Target, a carrier domain-containing protein from Marinobacter: MSSATATRDAIEAVIRSHLPNARLSAFSATARLNADLAIDSIMLLQLIVHLELEHGLRIPEEALLSHQLETIEDLEALLVATGNPEVSL

Starting binder, a nanobody (VHH): QVQLQESGGGLVQAGGSLRLSCAASERTISNYDMGWFRQGPGKEREFAAAIRASDGSTYYADSVKGRFTISRDNDKNTVYLQMNSLKPDDTAVYYCAAAILYPDYYSGRDYMKTYWGQGTQVTVSS

Predicted complex (target, then binder):
């Protein structure tokens, strides 16, 4: 189960923990990844991997192929929980 | 459009070395940030190494730091991963990735795109 608040909190946590050069003080739903947060393409690759490893959140491959990422909410909208069973838990 | 093809994988004994190559086609990759990711058996894909196009800065996961070296040869349109002191835990499919930022100075909006190769298997025996 993902909610906008929980997913956004996970994104912020990964940036805080793994992207020390990011301008985290500008973090918000509408913050632009590069222009506002100083996240570049390598940092984005690292962010994507750590979201999966530490929070179980991934971007389906089809979504990466069809989307250009600009803002935190763009990234948030593409993330889905991994291993989320249909039956429960 | 960037097409990436990995090579150089194989079977090696623990303590050995391998050099992976990632050849790009269709476009010159000199302006692309490049990276290597890996996915071990029963695991999720994880970051291993990256090299920045603008200044050649390199980045490594803690698990490979000091053992792996990423480099690029723009004349050959190729990125390399030199893997030394290999351990059984390094067994994985290794994926090459390219990423680029498209700045739009007029709007202040930036877009990023990524491209991925098909992977090459590395198996480290004890």
């Amino acid at each position: 189960m993902s909610s906008a608040t929980a997913t956004r909190d996970a994104i912020e946590a990964v940036i805080r923990s793994h992207l020390p050069n990011a301008r985290l003080s500008a973090f918000s739903a509408t913050a632009r990844l590069n222009a506002d947060l100083a996240i570049d393409s390598i940092m984005l690759l690292q962010l994507i991997v750590h979201l999966e490893l530490e929070h179980g959140l991934r971007i389906p491959e089809e979504a990466l192929l069809s989307h250009q990422l600009e803002t935190i909410e763009d990234l948030e909208a593409l993330l889905v929980a991994t291993g989320n069973p249909e039956v429960s838990l | 459009q960037v097409q990436l093809q990995e090579s150089g994988g194989g079977l090696v004994q623990a303590g050995g070395s391998l050099r992976l190559s990632c050849a790009a086609s269709e476009r010159t990759i000199s302006n692309y940030d490049m990276g290597w990711f890996r996915q071990g058996p029963g695991k999720e894909r994880e970051f291993a190494a990256a090299i920045r196009a603008s200044d050649g800065s390199t980045y490594y996961a803690d698990s490979v730091k000091g053992r792996f070296t990423i480099s690029r040869d723009n004349d050959k349109n190729t990125v390399y991963l030199q893997m030394n002191s290999l351990k059984p835990d390094d067994t994985a499919v290794y994926y090459c990735a390219a990423a680029i930022l498209y700045p739009d100075y007029y709007s202040g909006r930036d877009y990023m795109k990524t491209y991925w190769g098909q992977g090459t298997q590395v198996t480290v025996s004890s």

Residues are numbered sequentially along each chain, not by an antibody scheme. All structures and effects described here came from a prediction model and may not reflect real binding.

The site comprised a largely hydrophobic helical surface, including the target's I42, L44, L45 and V49, flanked by loops carrying D40 and Q68 to E70. The starting binder covered it with framework residues and all three CDRs, including salt bridges from its R52 to D40 and from its R109 to E70. This design was the first baseline, the best so far against which a variant was compared. All substitutions were in the binder.

## Variant 1

I51R, A99N and I100N seemed to diminish predicted affinity. The model could not place this variant confidently. A99 in CDR3 had rested against the target's S41 and L45, while I51 in CDR2 and I100 only grazed the target. Losing three nonpolar side chains may have disturbed either the interface or the binder's own packing.

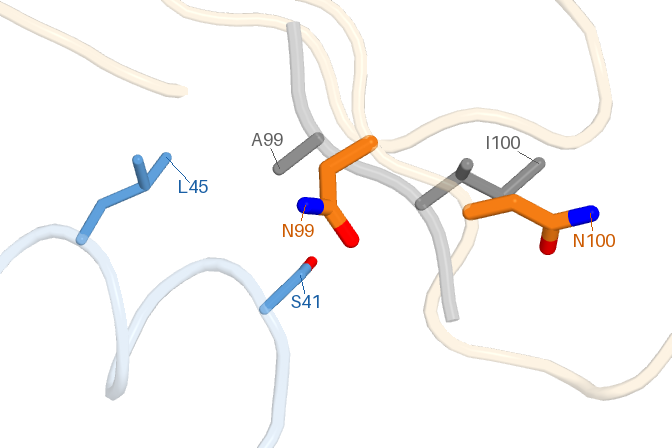
A99N and I100N near the target's S41 and L45, with old side chains gray, new ones orange and target residues blue. These views use one predicted model apiece and draw its polar contacts as dashes; a bond that most other predictions lack is treated as absent in the text.

## Variant 2

With Y111V and T114N in CDR3, the binder was expected to bind less readily. Y111 had lain against the target's Q68 and E70, and T114 had brushed L45 and L64. No reliable pose emerged, but valine plausibly covered less of that loop than the aromatic ring had.

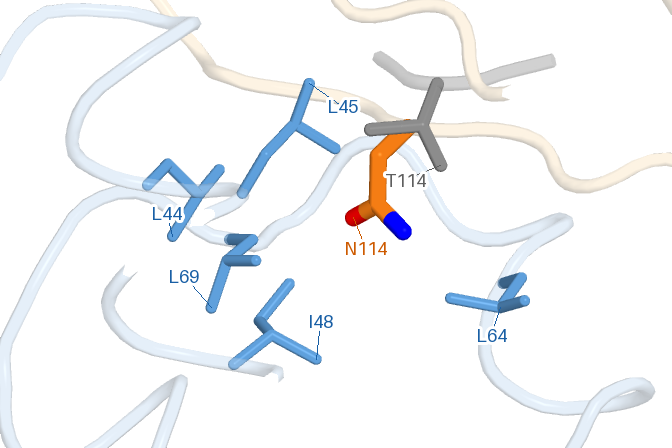
T114N near the target's L44, L45, I48, L64 and L69.

## Variant 3

For the G35E, D110Y and M112F variant, predicted affinity rose, making it the baseline. The pose shifted. In CDR1, E35 reached the target's I42 and L45, where glycine had made no steady contact.

In CDR3, M112 had touched the target's L33, S41 and L44. F112 kept S41 and L44 and added L45, I48 and L64, a hydrophobic cluster well suited to a phenyl ring. The backbone hydrogen bond to the target's L69 passed from position 112 to Y110, which also replaced an acid near the target's E70. Any of these changes could have contributed.

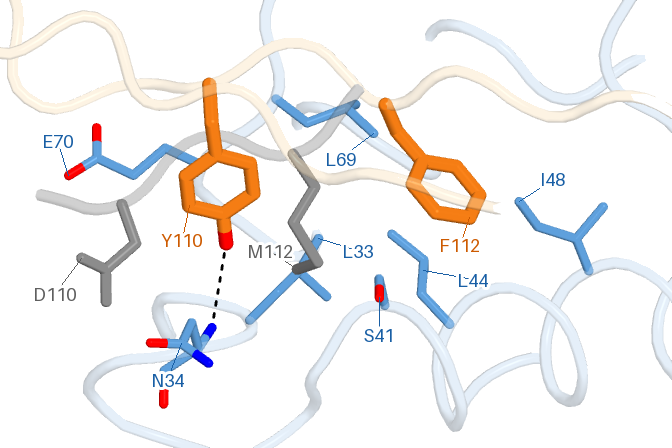
M112F and D110Y with the target's L33, S41, L44, I48, L69 and E70.

## Variant 4

D33N and D104E seemed to diminish modelled affinity sharply, and the binder's placement became uncertain. D33 in CDR1 had hydrogen-bonded to the target's S41 and touched I42, while D104 in CDR3 had bonded to Q68. Both substitutions were conservative, but hydrogen bonds can be sensitive to a lost charge or an extra methylene.

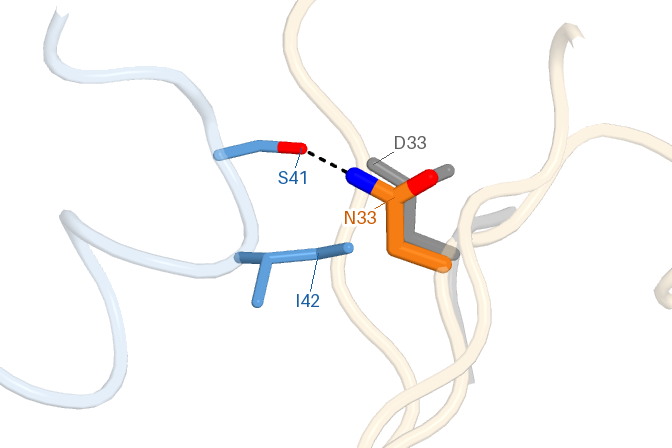
D33N beside the target's S41 and I42.

## Variant 5

Carrying S107N and R109H in CDR3, the binder was predicted to bind less readily. R109 had formed salt bridges with the target's E70 and D74, whereas the shorter, mostly neutral histidine touched only Q68. Position 107 lost its faint contact with Q68, and the binder's D104 lost its hydrogen bond there. Weaker charge pairing was a plausible cause.

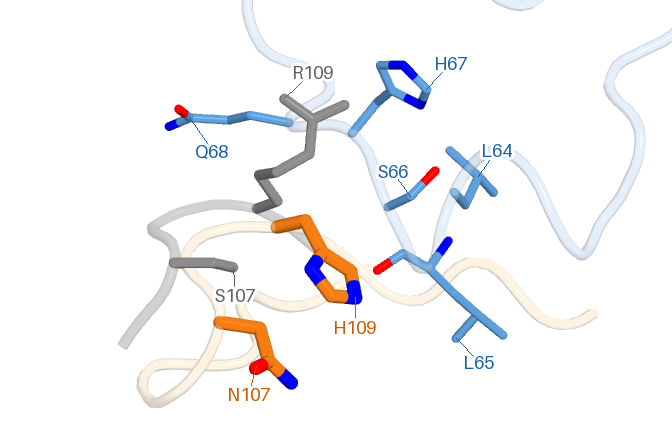
R109H and S107N near the target's L64 to Q68, with the old binder laid onto the new pose.

## Variant 6

For the Y111E and F112L variant, computed affinity fell steeply. No dependable pose remained. Y111 had covered the target's H67 and Q68, and F112 had occupied the hydrophobic cluster. Removing both rings probably cost packing, and glutamate added negative charge near an already acidic region.

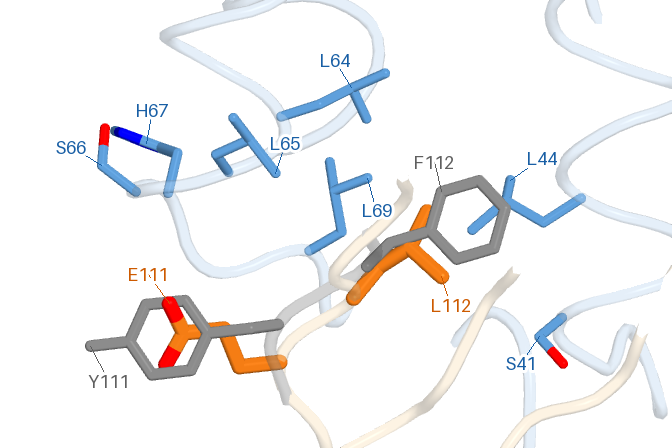
F112L and Y111E near the target's S41, L44, L64, H67 and L69.

## Variant 7

R52K and Y59R in CDR2 seemed to enhance predicted affinity greatly, and both were carried into the new baseline. K52 preserved the salt bridge to the target's D40 and the contact with I42. R59 lay against I42 as tyrosine had, but also paired with D40. Long basic side chains suited this spot, offering carbon chains to the isoleucine and charged tips to the aspartate. The added bridge was a likely contributor, though neither substitution was tested alone.

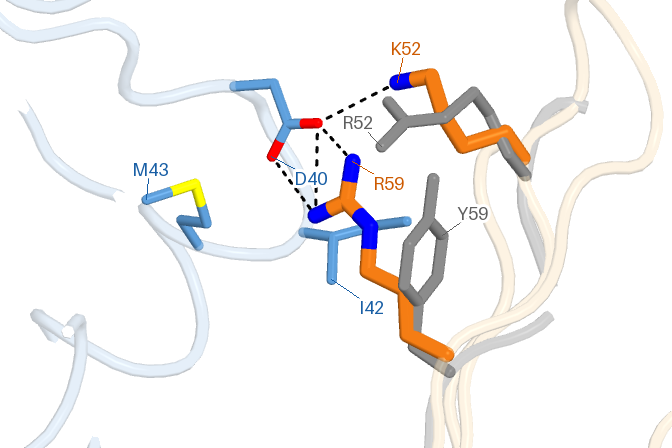
R52K and Y59R with the target's D40, I42 and M43.

## Variant 8

Given I51M, A99S and Y111N, the binder was expected to bind far less readily. Y111 had packed against the target's H67 and Q68 and hydrogen-bonded to Q68, but asparagine merely skimmed H67. Position 51 still only grazed the target's I42. New hydrogen bonds, from the binder's S99 to S41 and its E35 to Q46, apparently did not compensate for the lost packing.

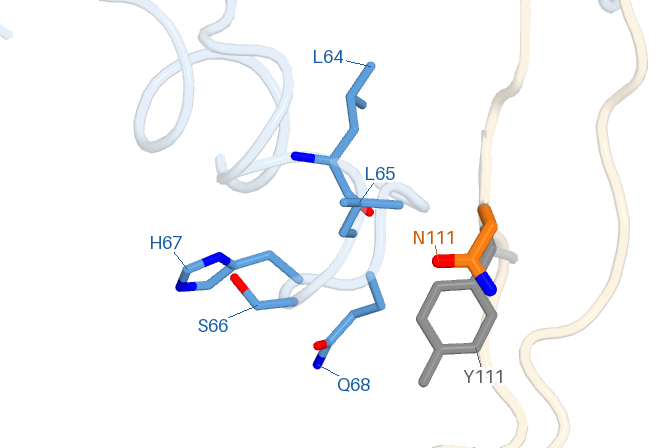
Y111N beside the target's L64 to Q68.

## Variant 9

For the E35W, R109Y and F112N variant, predicted affinity dropped heavily, and the model found no convincing arrangement. Tryptophan may have crowded the target's I42 and L45, tyrosine could not replace the salt bridges to E70 and D74, and asparagine was a poor match for the hydrophobic cluster. Their effects could not be separated.

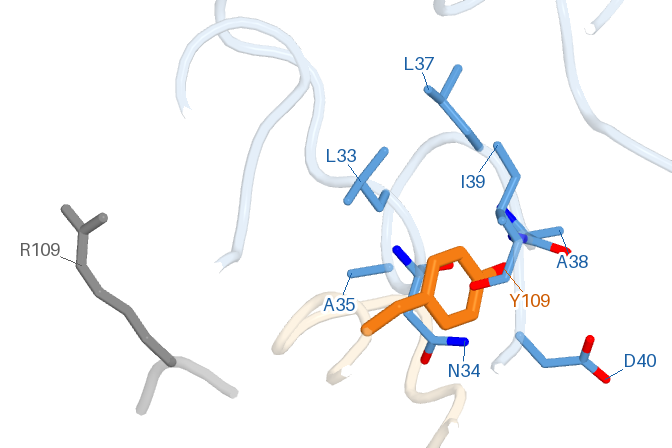
R109Y near the target's L33, N34, A35 and D40, with the variant laid onto the earlier design's pose.

## Variant 10

I100S and T114D in CDR3 seemed to diminish computed affinity markedly. The contacts did not explain this: position 100 still grazed the target's S41, and position 114 still lay against L45. One possibility was the cost of holding a charged aspartate against a leucine, partly shielded from water.

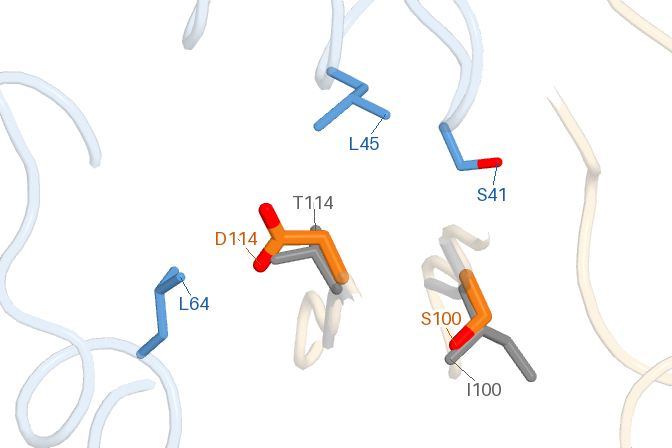
T114D and I100S with the target's S41, L45 and L64.

## Variant 11

With D104S and R109S, the binder was modelled as binding less readily. Both serines hydrogen-bonded to the target's Q68, but position 104 no longer packed against it, and the salt bridges from position 109 to E70 and D74 disappeared. As in variant 5, this suggested that arginine suited that acidic edge.

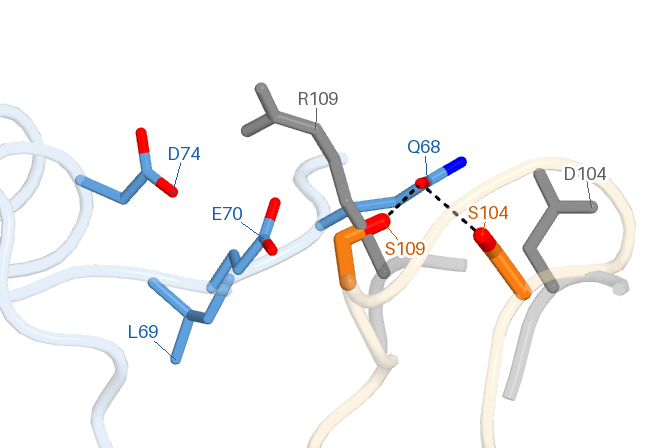
R109S and D104S with the target's Q68, L69, E70 and D74.

## Variant 12

For the K52R, R59Y and F112Y variant, expected affinity fell a long way, with no trustworthy pose. The first two substitutions undid variant 7, so this sequence differed from variant 3 only by F112Y. Because variant 3 had a defined pose, the added hydroxyl appeared poorly tolerated, perhaps for lack of room or a polar partner in the target's hydrophobic cluster.

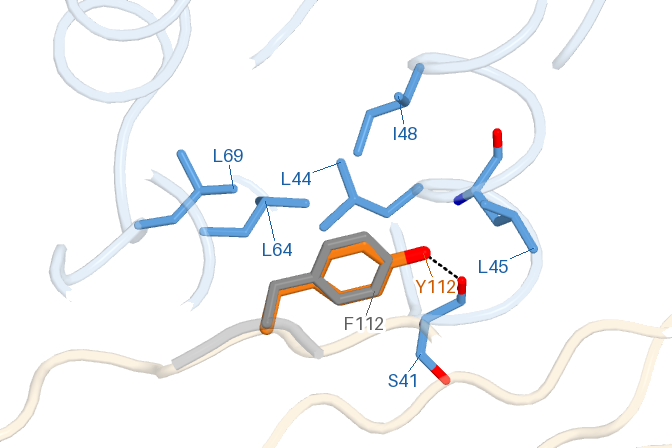
F112Y among the target's S41, L44, L45, I48, L64 and L69.

## Variant 13

I100S and P103Y in CDR3 seemed to enhance predicted affinity, and this variant became the baseline. Position 100 still only brushed the target's S41, and neither P103 nor Y103 made steady contact. Elsewhere, the binder's A99 gained contact with L45, Y110 with E70 and F112 with L69, while L101 lost D40 and D104 lost Q68.

The benefit was probably indirect, perhaps from the loop settling differently without proline. Since I100S was tolerated here, T114D became the likelier explanation for variant 10.

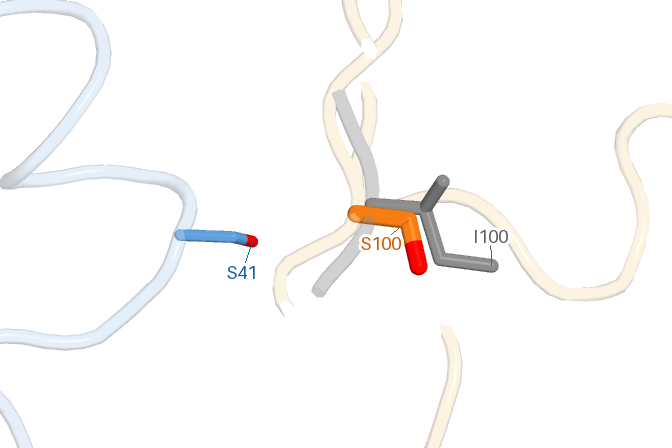
I100S beside the target's S41.

## Variant 14

Carrying A50N, R59Y and Y111S, the binder was predicted to bind much less readily and could not be positioned with confidence. A50 in CDR2 had sat against the target's I42, where a larger polar group might fit badly. Tyrosine at 59 could not form a salt bridge to D40, and serine at 111 offered little to cover H67 and Q68.

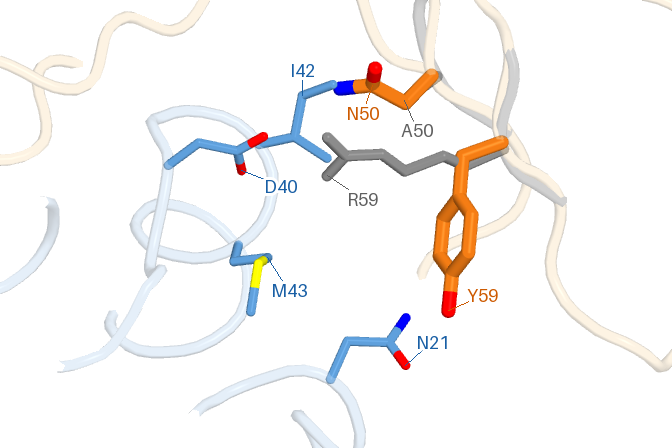
R59Y and A50N near the target's D40, I42 and M43, with the variant laid onto the earlier design's pose.

## Variant 15

For the R59K and F112I variant, modelled affinity fell sharply, leaving the pose unresolved. Charge and hydrophobicity were both conserved, so shape may have mattered. Lysine lacked arginine's broad head for pairing with the target's D40, and branched isoleucine might not have spanned the cluster as phenylalanine had.

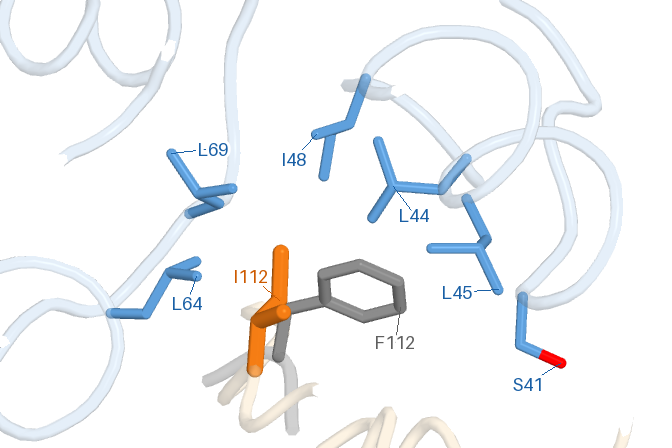
F112I among the target's S41, L44, L45, I48, L64 and L69.

## Variant 16

K52I and L101D seemed to diminish predicted affinity severely. No reliable complex emerged. K52I removed a positive partner of the target's D40, while L101D put an acid where CDR3 had packed against S41 and L44. Both plausibly worsened the charge balance around D40.

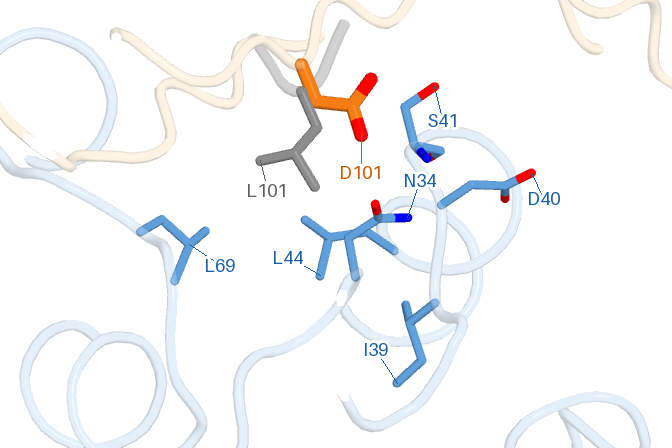
L101D near the target's N34, D40, S41 and L44, with the variant laid onto the earlier design's pose.

## Variant 17

With the reversions E35G and Y110D, the binder was expected to bind far less readily. Glycine lost the packing against the target's L45 and only grazed I42. D110 kept the backbone bond to L69 but brought a like charge close to E70. The binder's R59 also left D40 and I42 to hydrogen-bond with Q46. F112 was still present, so phenylalanine alone apparently could not sustain the improved interface.

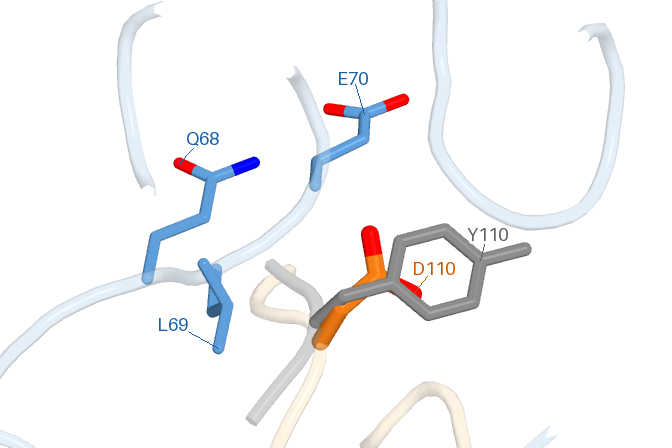
Y110D with the target's Q68, L69 and E70.

## Variant 18

For the A50H, R59K and F112Y variant, computed affinity fell substantially, and the binding geometry was uncertain. Histidine may have crowded the target's I42, lysine may have paired differently with D40, and tyrosine again introduced the hydroxyl implicated in variant 12.

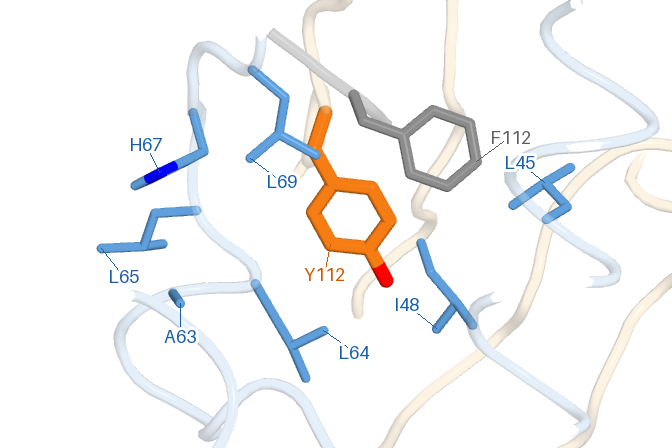
F112Y near the target's L45, I48, L64, L65 and L69.

## The resulting design

Variant 13 was the best overall, combining G35E, R52K, Y59R, I100S, P103Y, D110Y and M112F. Its interface was modelled confidently, and its predicted affinity was far above that of the starting design.

Final sequence: QVQLQESGGGLVQAGGSLRLSCAASERTISNYDMEWFRQGPGKEREFAAAIKASDGSTRYADSVKGRFTISRDNDKNTVYLQMNSLKPDDTAVYYCAAASLYYDYYSGRYYFKTYWGQGTQVTVSS

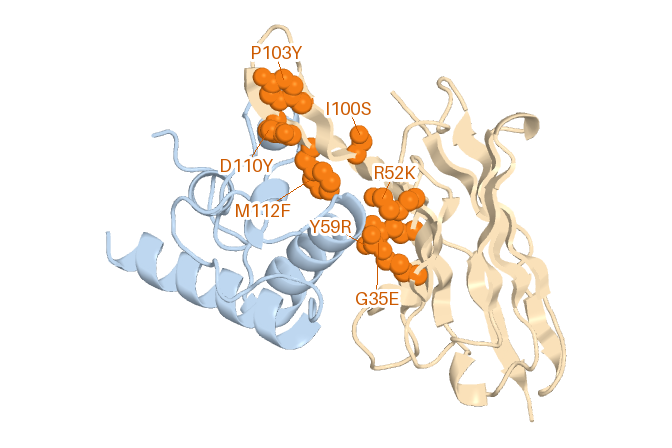
The final complex, with the target pale blue, the binder pale orange and side chains differing from the start as orange spheres.

## What the target wants

The predictions favored phenylalanine at binder position 112, set among the target's L44, L45, I48, L64 and L69. Around the target's D40 and I42, they favored the long basic pair K52 and R59, with small A50 and the packing of E35 alongside, and D33 hydrogen-bonded to S41. The binder's L101 covered S41 and L44, while framework F37 and W116 covered L45 and V49.

Along the target's H67 to E70 loop, the preferred designs had tyrosines at binder positions 110 and 111, with a backbone bond from 110 to L69. Arginine was preferred at 109, although its salt bridges were absent from the final model.

The predictions argued against acids at binder positions 101, 110 and 114, loss of the ring at 111, and even close relatives of phenylalanine at 112. Extra hydrogen bonds did not appear to repay lost packing or charge pairing. Because the substitutions came in groups, most of these preferences remained inferences.